Engineer: The target is a bacterial nuclear transport factor 2 family protein.

Target sequence: MIENDADEIGRFMADDWTIVGSDGSIGDKATFLGLVRSETLTHDVMESGDFNVRVYGDSAVVTSHGVSGGKYQGQPFREVERVSCVFVRQGGEWKCVLTHLSRIATSAPPNS

Starting antibody Fv, numbered sequentially along each chain: VH: EVQLVESGGGLVQPGGSLRLSCAASGYTFTSGYINWVRQAPGKGLEWVGDIYPKDGETNYNQNFKDRFTISRDKSKNTAYLQMNSLRAEDTAVYYCARFGLDRRTDEYKAYWGQGTLVTVSS VL: DIQMTQSPSSLSASVGDRVTITCRASESLSHLGINLLNWFQQKPGKAPKLLIYSASTLQSGVPSRFSGSGSGTDFTLTISSLQPEDFATYYCHQNLKPPQAFGQGTKVEIK

Predicted starting complex, target first:
């Protein structure tokens, strides 16, 4: 999905969702969606693959390979990351409660 | 080009009400927040609150939550600041502002209106 | 809520002086590799003007004598050689999360 749609992104997140960035920062759902809504953080590339899903009752751990790109406070970025997500079943739906990013080393600085 | 124009300021008695307007143009109105920021004479900038025009969700500085309401009309590309139970301390220039990526220039920008003066005096 | 504290509240300086203004946030403004801290300049009777975003990135058209530094909770605006048009009030601003906040301002005046 390459549209900057905060409503669609938020539908998959639990209310207490957090994200751990590759720099070690921790953000909550309100902060992350606020940055998307303000167009402080925008995306023009969001791709994922290499999914590994492990289910433990009403919880699941998903790891994947992610590529994202766009603008963050006007600065272009392009990241290749190992992504871990924890999902729990809430009201019959799977909601993400945690996203953890780990940057896969690349040779190019994000500058486009 | 992005433009924000405030209107509706004026003289009002303590206890009165006033509604300010922020007319927006030059971008997709539902993209990004409209912020209200005020500045009392000789004082610093004070964030009042914001609204996300797509769904009308608002955030407020807690100092104003009970007396001020932010709304919008998407058909008019306009945000509003409704101020009730006004006090002398509410005398200020009120700005609307947009902070974020300007898709026209592909650069982070801050757009402010010219401000509208509200004077609360007996 | 994030509190923003600027220092000094005012200063007097001469044309050509180096000026340093500091800003401290009550919690880190670093999020996913970016510091969500802006610097604004305001002249009397005018709306604020963005000088620096992301703590250190200069807005287009802003003279290179302005620079920003710092990360996390502590930030600095520097004017390397003060010019007559730089006499104004300067504000730091966090836009990481609501409620947004400005510092109290620093008024830079002619000595």
């Amino acid at each position: 999905m390459i549209e900057n749609d905060a409503d669609e992104i938020g539908r998959f997140m639990a209310d207490d969702w957090t994200i751990v960035g590759s720099d070690g920062s921790i953000g909550d759902k309100a902060t992350f969606l606020g940055l998307v809504r303000s167009e402080t953080l925008t995306h023009d590339v969001m791709e994922s693959g290499d999914f590994n899903v492990r289910v433990y009752g009403d919880s699941a751990v998903v790891t994947s390979h992610g590529v994202s790109g766009g603008k963050y406070q006007g600065q272009p970025f392009r990241e290749v990351e190992r992504v871990s997500c924890v999902f729990v079943r809430q009201g019959g739906e799977w909601k993400c409660v945690l996203t953890h990013l780990s940057r896969i080393a690349t040779s190019a600085p994000p500058n486009s | 080009e992005v433009q924000l124009v405030e209107s509706g300021g004026g003289l009002v008695q303590p206890g009165g009400s006033l509604r300010l307007s922020c007319a927006a143009s030059g971008y997709t109105f539902t993209s990004g927040y409209i912020n209200w920021v005020r500045q009392a004479p000789g004082k610093g900038l004070e964030w009042v609150g914001d609204i996300y025009p797509k769904d009308g969700e608002t955030n407020y500085n807690q100092n104003f939550k009970d007396r001020f309401t932010i709304s919008r009309d998407k058909s008019k590309n306009t945000a509003y600041l409704q101020m009730n139970s006004l006090r002398a301390e509410d005398t200020a220039v009120y700005y609307c502002a947009r902070f974020g990526l300007d898709r026209r220039t592909d650069e982070y920008k801050a757009y402010w209106g010219q401000g509208t003066l509200v004077t609360v005096s007996s | 809520d994030i509190q923003m504290t600027q220092s000094p509240s005012s200063l007097s300086a001469s044309v050509g002086d180096r000026v340093t203004i500091t800003c401290r946030a009550s919690e880190s403004l670093s999020h996913l590799g970016i510091n969500l801290l802006n610097w604004f300049q305001q002249k009397p009777g005018k709306a604020p003007k963005l000088l620096i975003y992301s703590a250190s990135t200069l807005q287009s058209g802003v003279p290179s004598r302005f620079s920003g530094s710092g990360s996390g909770t502590d930030f600095t605006l520097t004017i390397s050689s003060l010019q007559p048009e730089d006499f104004a009030t300067y504000y730091c601003h966090q836009n990481l999360k609501p409620p947004q906040a400005f510092g109290q301002g620093t008024k830079v005046e002619i000595k």

Analyst: Every structure and outcome here reflects how a computational model sees the interface, and none comes from an experiment.

Engineer: The first step is light-chain L32→R. What happens?

Analyst: It is disfavored by the calculation, so the starting design remains the parent, the design each step builds on and is compared with. The leucine in CDR-L1 lies against target F32 and Y72, with a hydrogen bond involving the backbone to target S25. With arginine, no reliable binding arrangement emerges, so there are no new contacts to read. A charged group plausibly fits poorly between those aromatic rings.

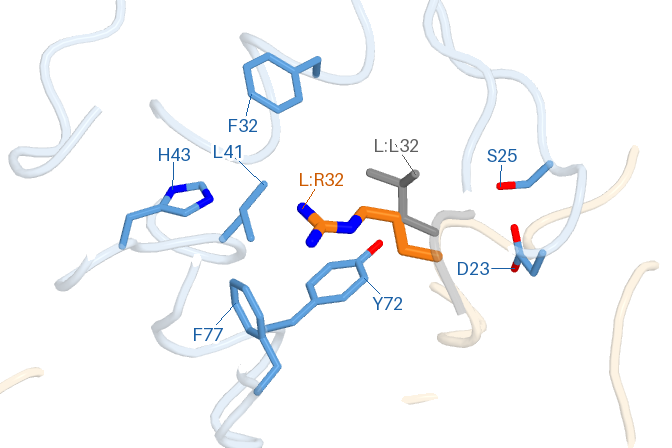
Light-chain L32→R near target S25, F32 and Y72, with the old side chain gray, the new one orange and target residues blue. The close-ups each come from a single predicted structure, whose polar contacts are dashed; the discussion ignores those that don't recur across predictions.

Engineer: What about heavy-chain D55→S with light-chain G33→R?

Analyst: The calculation sees no real difference, and the parent stays. Serine removes a likely repulsion from target D7, but also gives up the aspartate's salt bridge to target R37. The arginine keeps glycine's backbone hydrogen bond to target D23 and adds packing there. Elsewhere, heavy-chain L101 loses its backbone bond to target E39, and light-chain L32 slips off target F32. Gains and losses may simply cancel.

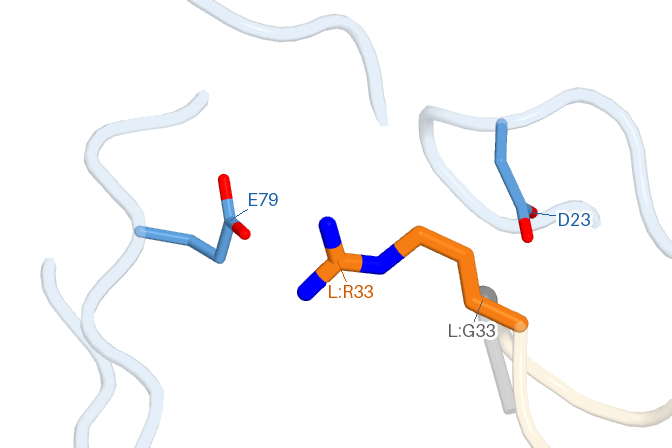
Light-chain G33→R with target D23 and E79.

Engineer: How does light-chain H31→F fare?

Analyst: This mutation is predicted to strengthen binding and becomes part of the parent. Histidine touches target T31 and L35 and hydrogen-bonds to target Y72. Phenylalanine gives up the side-chain hydrogen bond, keeps the backbone one, and extends its packing to target I19, I26, G27 and F32. I infer that this largely nonpolar patch, where strand meets helix, suits a hydrophobic ring better than a polar one. The gain comes even though heavy-chain L101 loses its backbone bond to target E39.

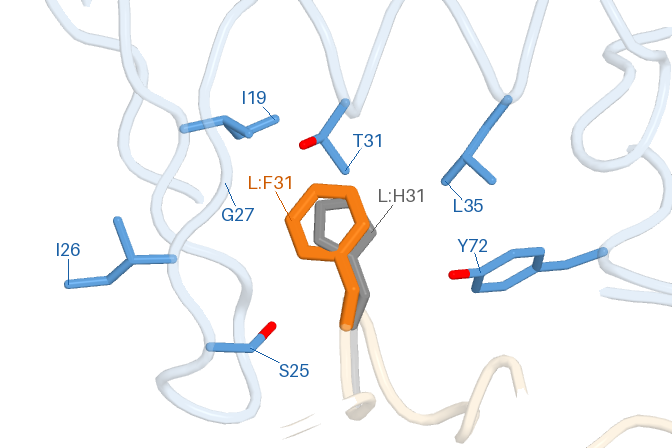
Light-chain H31→F with target I19, I26, G27, T31, L35 and Y72.

Engineer: And heavy-chain Y108→W, in CDR-H3?

Analyst: The calculation favors it, so the tryptophan is carried forward. Both rings rest against target Q73. An indole offers a broader face to the glutamine, but the contacts are unchanged and don't explain the gain.

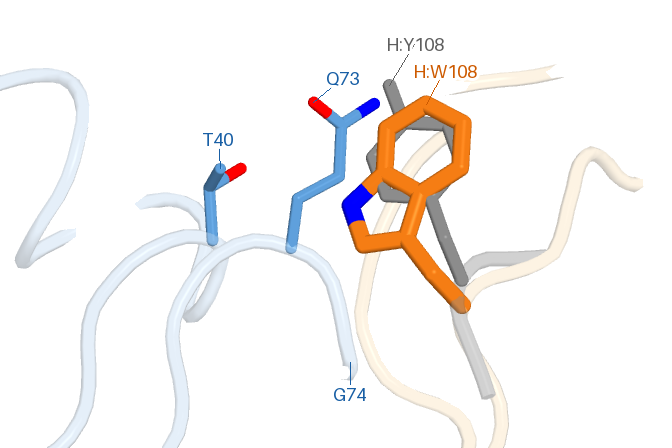
Heavy-chain Y108→W with target T40, Q73 and G74.

Engineer: Suppose we combine heavy-chain S31→R, Y33→L and D106→G with light-chain I34→L.

Analyst: Together they are predicted to strengthen binding, and all join the parent. Heavy-chain R31 lies against target E39, which serine only grazed, placing a positive side chain by an acidic one. Heavy-chain L33 covers target R37 and S38 as tyrosine did. Heavy-chain G106 exchanges a salt bridge with target K71 for a backbone hydrogen bond. Light-chain L34 stays on target Y72 but leaves Q75.

Around them, heavy-chain Y52 reaches target A6, and heavy-chain L101 regains its backbone bond to target E39 and packs against T42, while light-chain L32 loses touch with target F32. No single mutation can be given the credit.

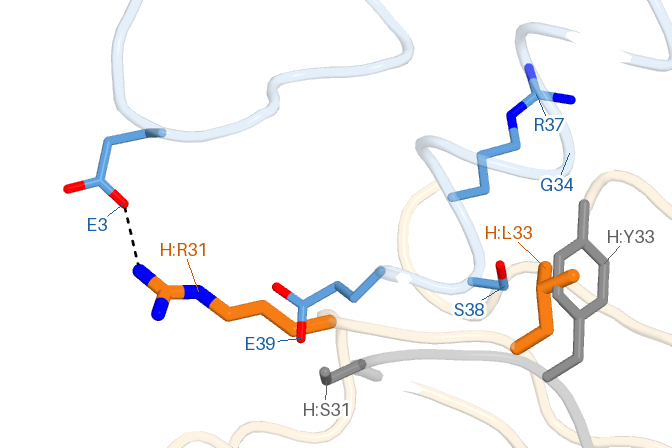
Heavy-chain Y33→L and S31→R with target E3, R37, S38 and E39.

Engineer: What does heavy-chain F99→L do?

Analyst: Predicted binding is essentially unchanged, so we keep the phenylalanine. It only brushes target S38 and T40, and leucine only brushes S38. Heavy-chain Y52 also loses its contact with target A6. With so little contact at position 99, the target probably has little reason to prefer either side chain.

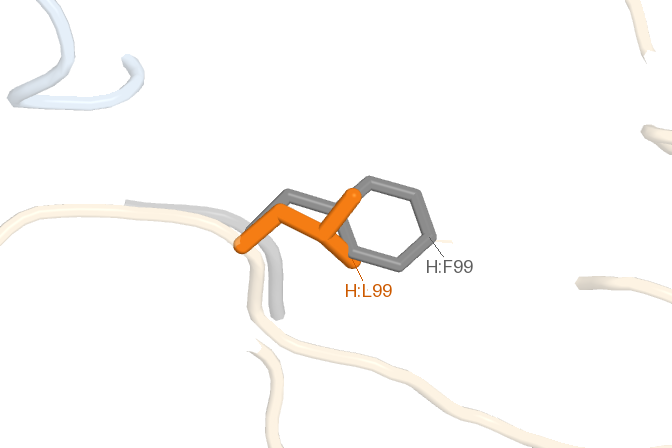
Heavy-chain F99→L, with no target residue near enough to be drawn.

Engineer: Take heavy-chain G32→F together with light-chain L32→S.

Analyst: That pair is strongly disfavored by the calculation and is dropped. The glycine in CDR-H1 makes a backbone-to-backbone hydrogen bond with target R37. Phenylalanine loses it and leans on target E39, while heavy-chain R98 loses its salt bridge to that same glutamate. Heavy-chain L101 does pick up target K71. The light-chain serine retains the contacts with target S25 and Y72, though it offers less nonpolar surface. I suspect the bulky ring prevents the heavy-chain loop's close approach, but the two effects can't be separated.

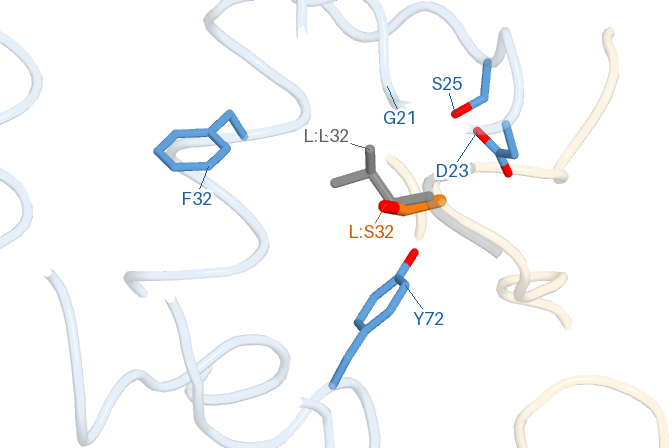
Light-chain L32→S with target D23, S25, F32 and Y72.

Engineer: How about heavy-chain G106→K and light-chain S54→R?

Analyst: They are predicted to weaken binding, so neither is kept. The lysine preserves the backbone hydrogen bond to target K71. Where serine hardly reaches target Q73, the arginine in CDR-L2 packs against Q73 and Q75 and hydrogen-bonds to the backbone of the former and to the latter. Those added contacts don't account for a decline. Extra positive charge near target K71 is one possible cost.

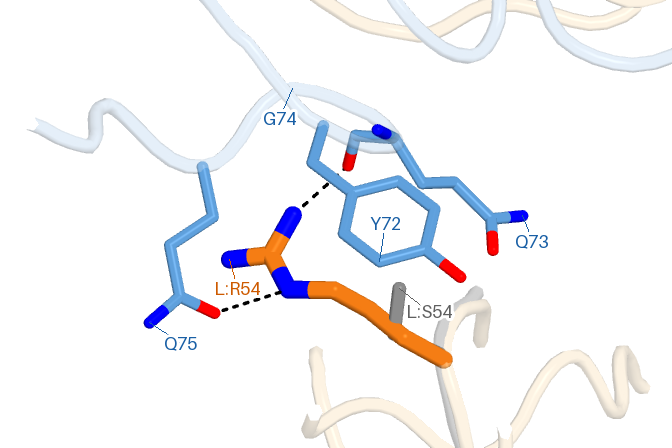
Light-chain S54→R with target Y72, Q73, G74 and Q75.

Engineer: What comes of heavy-chain R31→Y and L33→Y, plus light-chain N38→L and Y53→Q?

Analyst: The calculation rates the set about level with the parent, which stays. The tyrosines take over the existing packing, at position 31 on target E39 and at 33 on target R37 and S38. Light-chain L38 cannot make asparagine's hydrogen bond to target Q73, but light-chain Q53, S54 and N95 all form bonds to that residue. Light-chain L32 regains target F32, while heavy-chain L101 loses its hold on target E39 and heavy-chain Y52 leaves target A6. It seems target Q73 can accept several arrangements of polar partners.

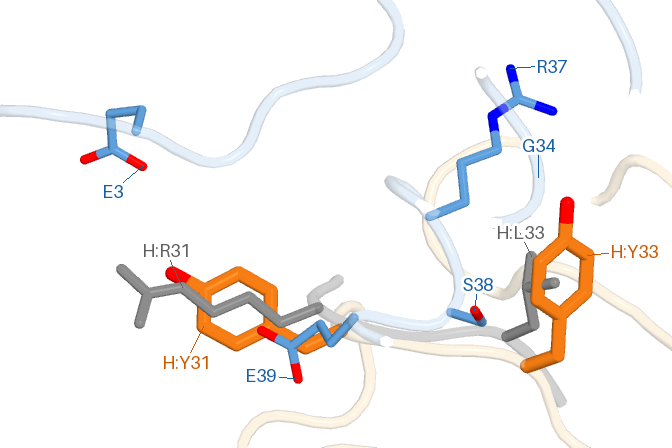
Heavy-chain L33→Y and R31→Y with target E3, R37, S38 and E39.

Engineer: Consider heavy-chain G100→K with light-chain F31→Y, L36→R and P98→T.

Analyst: Binding is predicted to weaken sharply, and the parent is retained. The model finds no dependable placement for this variant, so only the old contacts can guide us. Light-chain F31 fills the nonpolar patch, where a hydroxyl might be hard to accommodate. Light-chain L36 rests on target Y72 and Q73, where arginine could bury a charge. Heavy-chain G100 just skims target S38 and E39, and light-chain P98 skims target A30, but both may shape their loops. Any of these mutations could be responsible.

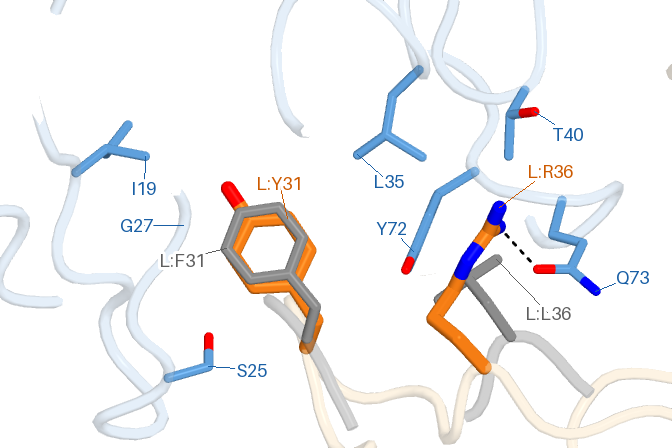
Light-chain F31→Y and L36→R with target I19, L35, Y72 and Q73.

Engineer: What is the result for light-chain S30→I and Y53→S?

Analyst: The pair is favored by the calculation, and both enter the parent. Position 30 stays peripheral, with serine grazing target S25 and isoleucine grazing D23 as well. At framework position 53, serine still contacts target Q73 as tyrosine did, and light-chain N95 gains a hydrogen bond to that glutamine. Removing the ring may let Q73 settle differently, although neither mutation is tested alone.

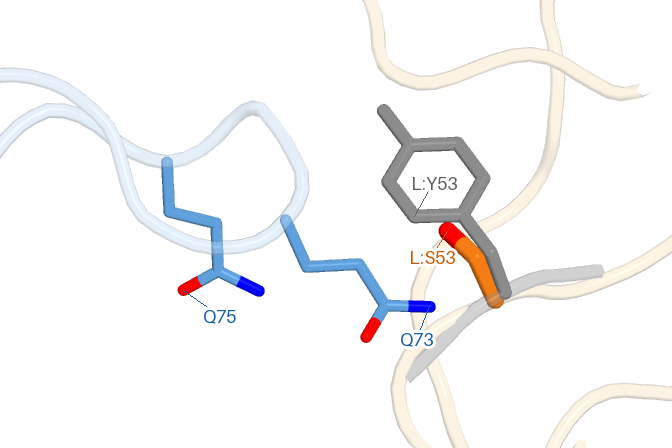
Light-chain Y53→S with target Q73 and Q75.

Engineer: And light-chain F31→H with L32→V?

Analyst: The calculation disfavors this heavily, so both are discarded. Histidine recovers its side-chain hydrogen bond to target Y72 but loses the packing on target I19, I26, G27 and F32. The shorter valine keeps the backbone bond to target S25 but no longer reaches Y72. On the heavy chain, R31 loses a salt bridge it has with target E3 in the parent, and Y52 leaves target A6. The result agrees with the earlier isolated preference for phenylalanine, and valine may add to the cost.

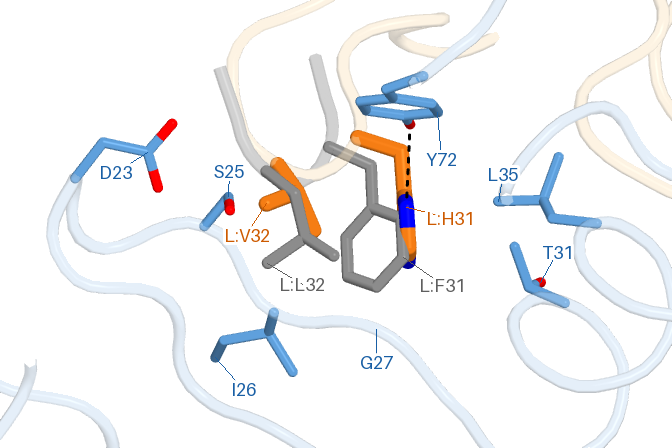
Light-chain F31→H and L32→V with target S25, I26, G27, T31, L35 and Y72.

Engineer: What if light-chain L32→I is paired with light-chain S54→R?

Analyst: Weaker binding is predicted, and the parent stands. Isoleucine keeps leucine's contacts with target S25 and Y72. Arginine again packs against target Q73 and Q75 and bonds to the Q73 backbone, but light-chain T57 loses its hydrogen bond to Q75. Light-chain L36 and P98 gain packing on target Q73 and A30, respectively. Arginine may be displacing a useful partner, or isoleucine's branching may fit less well. Both steps containing S54→R are disfavored, though neither isolates it.

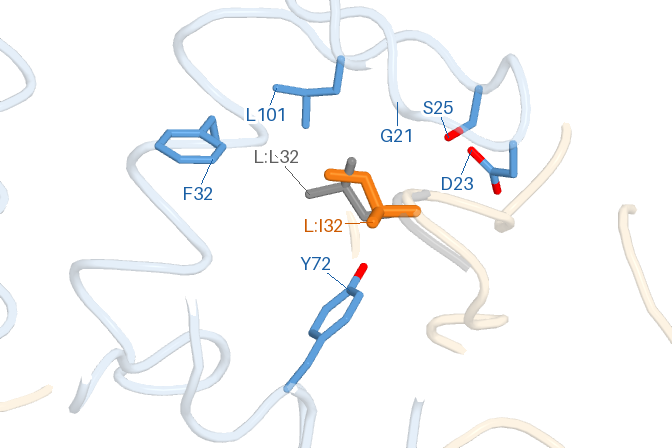
Light-chain L32→I with target D23, S25, F32 and Y72.

Engineer: How does heavy-chain W108→N compare?

Analyst: It is neutral in the calculation, so tryptophan stays. In this parent the indole hydrogen-bonds to target T40 and packs against T40 and Q73, whereas asparagine touches only Q73. Light-chain N38 and N95 lose their bonds to that glutamine, while light-chain L34 and L36 pack against it and N35 gains a backbone bond to it. That rearrangement may compensate, so a large ring doesn't appear essential here.

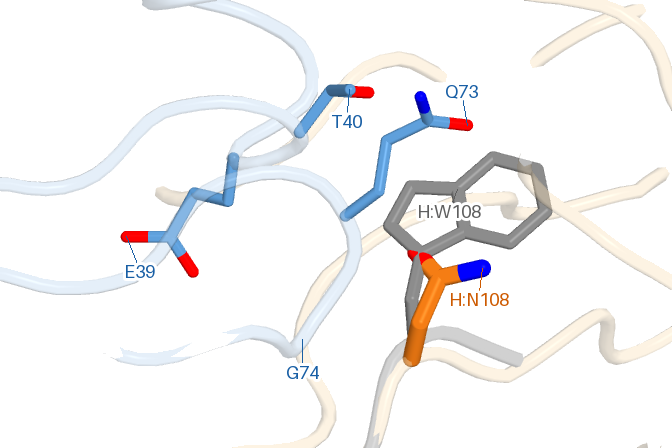
Heavy-chain W108→N with target E39, T40, Q73 and G74.

Engineer: Which design comes out best overall?

Analyst: The current parent, which is predicted to bind far more strongly than the start, with a confidently modelled interface. It carries heavy-chain S31→R, Y33→L, D106→G and Y108→W, and light-chain S30→I, H31→F, I34→L and Y53→S.

Its sequence is: VH: EVQLVESGGGLVQPGGSLRLSCAASGYTFTRGLINWVRQAPGKGLEWVGDIYPKDGETNYNQNFKDRFTISRDKSKNTAYLQMNSLRAEDTAVYYCARFGLDRRTGEWKAYWGQGTLVTVSS VL: DIQMTQSPSSLSASVGDRVTITCRASESLIFLGLNLLNWFQQKPGKAPKLLISSASTLQSGVPSRFSGSGSGTDFTLTISSLQPEDFATYYCHQNLKPPQAFGQGTKVEIK

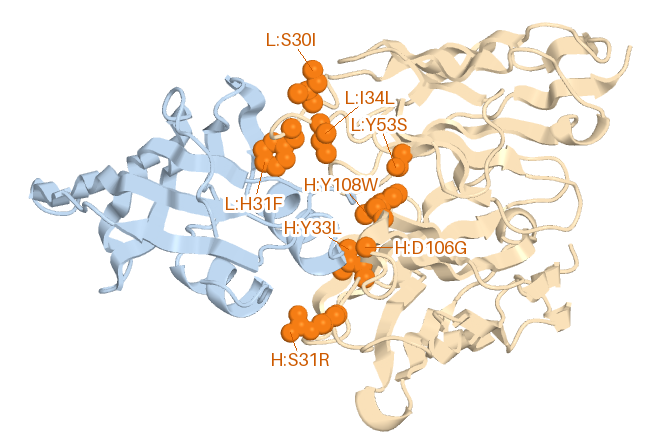
The whole final complex, with the target pale blue, the antibody pale orange and side chains that differ from the start as orange spheres.

Engineer: So what does this target want from a binder?

Analyst: The predictions favor a hydrophobic CDR-L1, with phenylalanine at light-chain 31 against target I19, I26, F32 and L35, and leucines at light-chain 32, 34 and 36 around target Y72. Target Q73 and Q75 are met by small polar residues, namely light-chain N38, S53, T57 and N95. Heavy-chain W108 is favored over tyrosine there, though asparagine does about as well.

On the heavy chain, the favored design pairs charges, with R98 and R103 on target E39, R31 on target E3, K54 on target D5 and D55 on target R37. Heavy-chain G32, L101 and G106 supply backbone hydrogen bonds to target R37, E39 and K71. Heavy-chain 33 seems to accept leucine or tyrosine, and 99 phenylalanine or leucine.

The predictions argue most directly against histidine at light-chain 31 and arginine at light-chain 32. With less certainty, because the mutations come in groups, they also discourage other replacements of light-chain L32, tyrosine at light-chain 31, arginine at light-chain 36 or 54, and bulky side chains in place of heavy-chain G32, G100 or G106.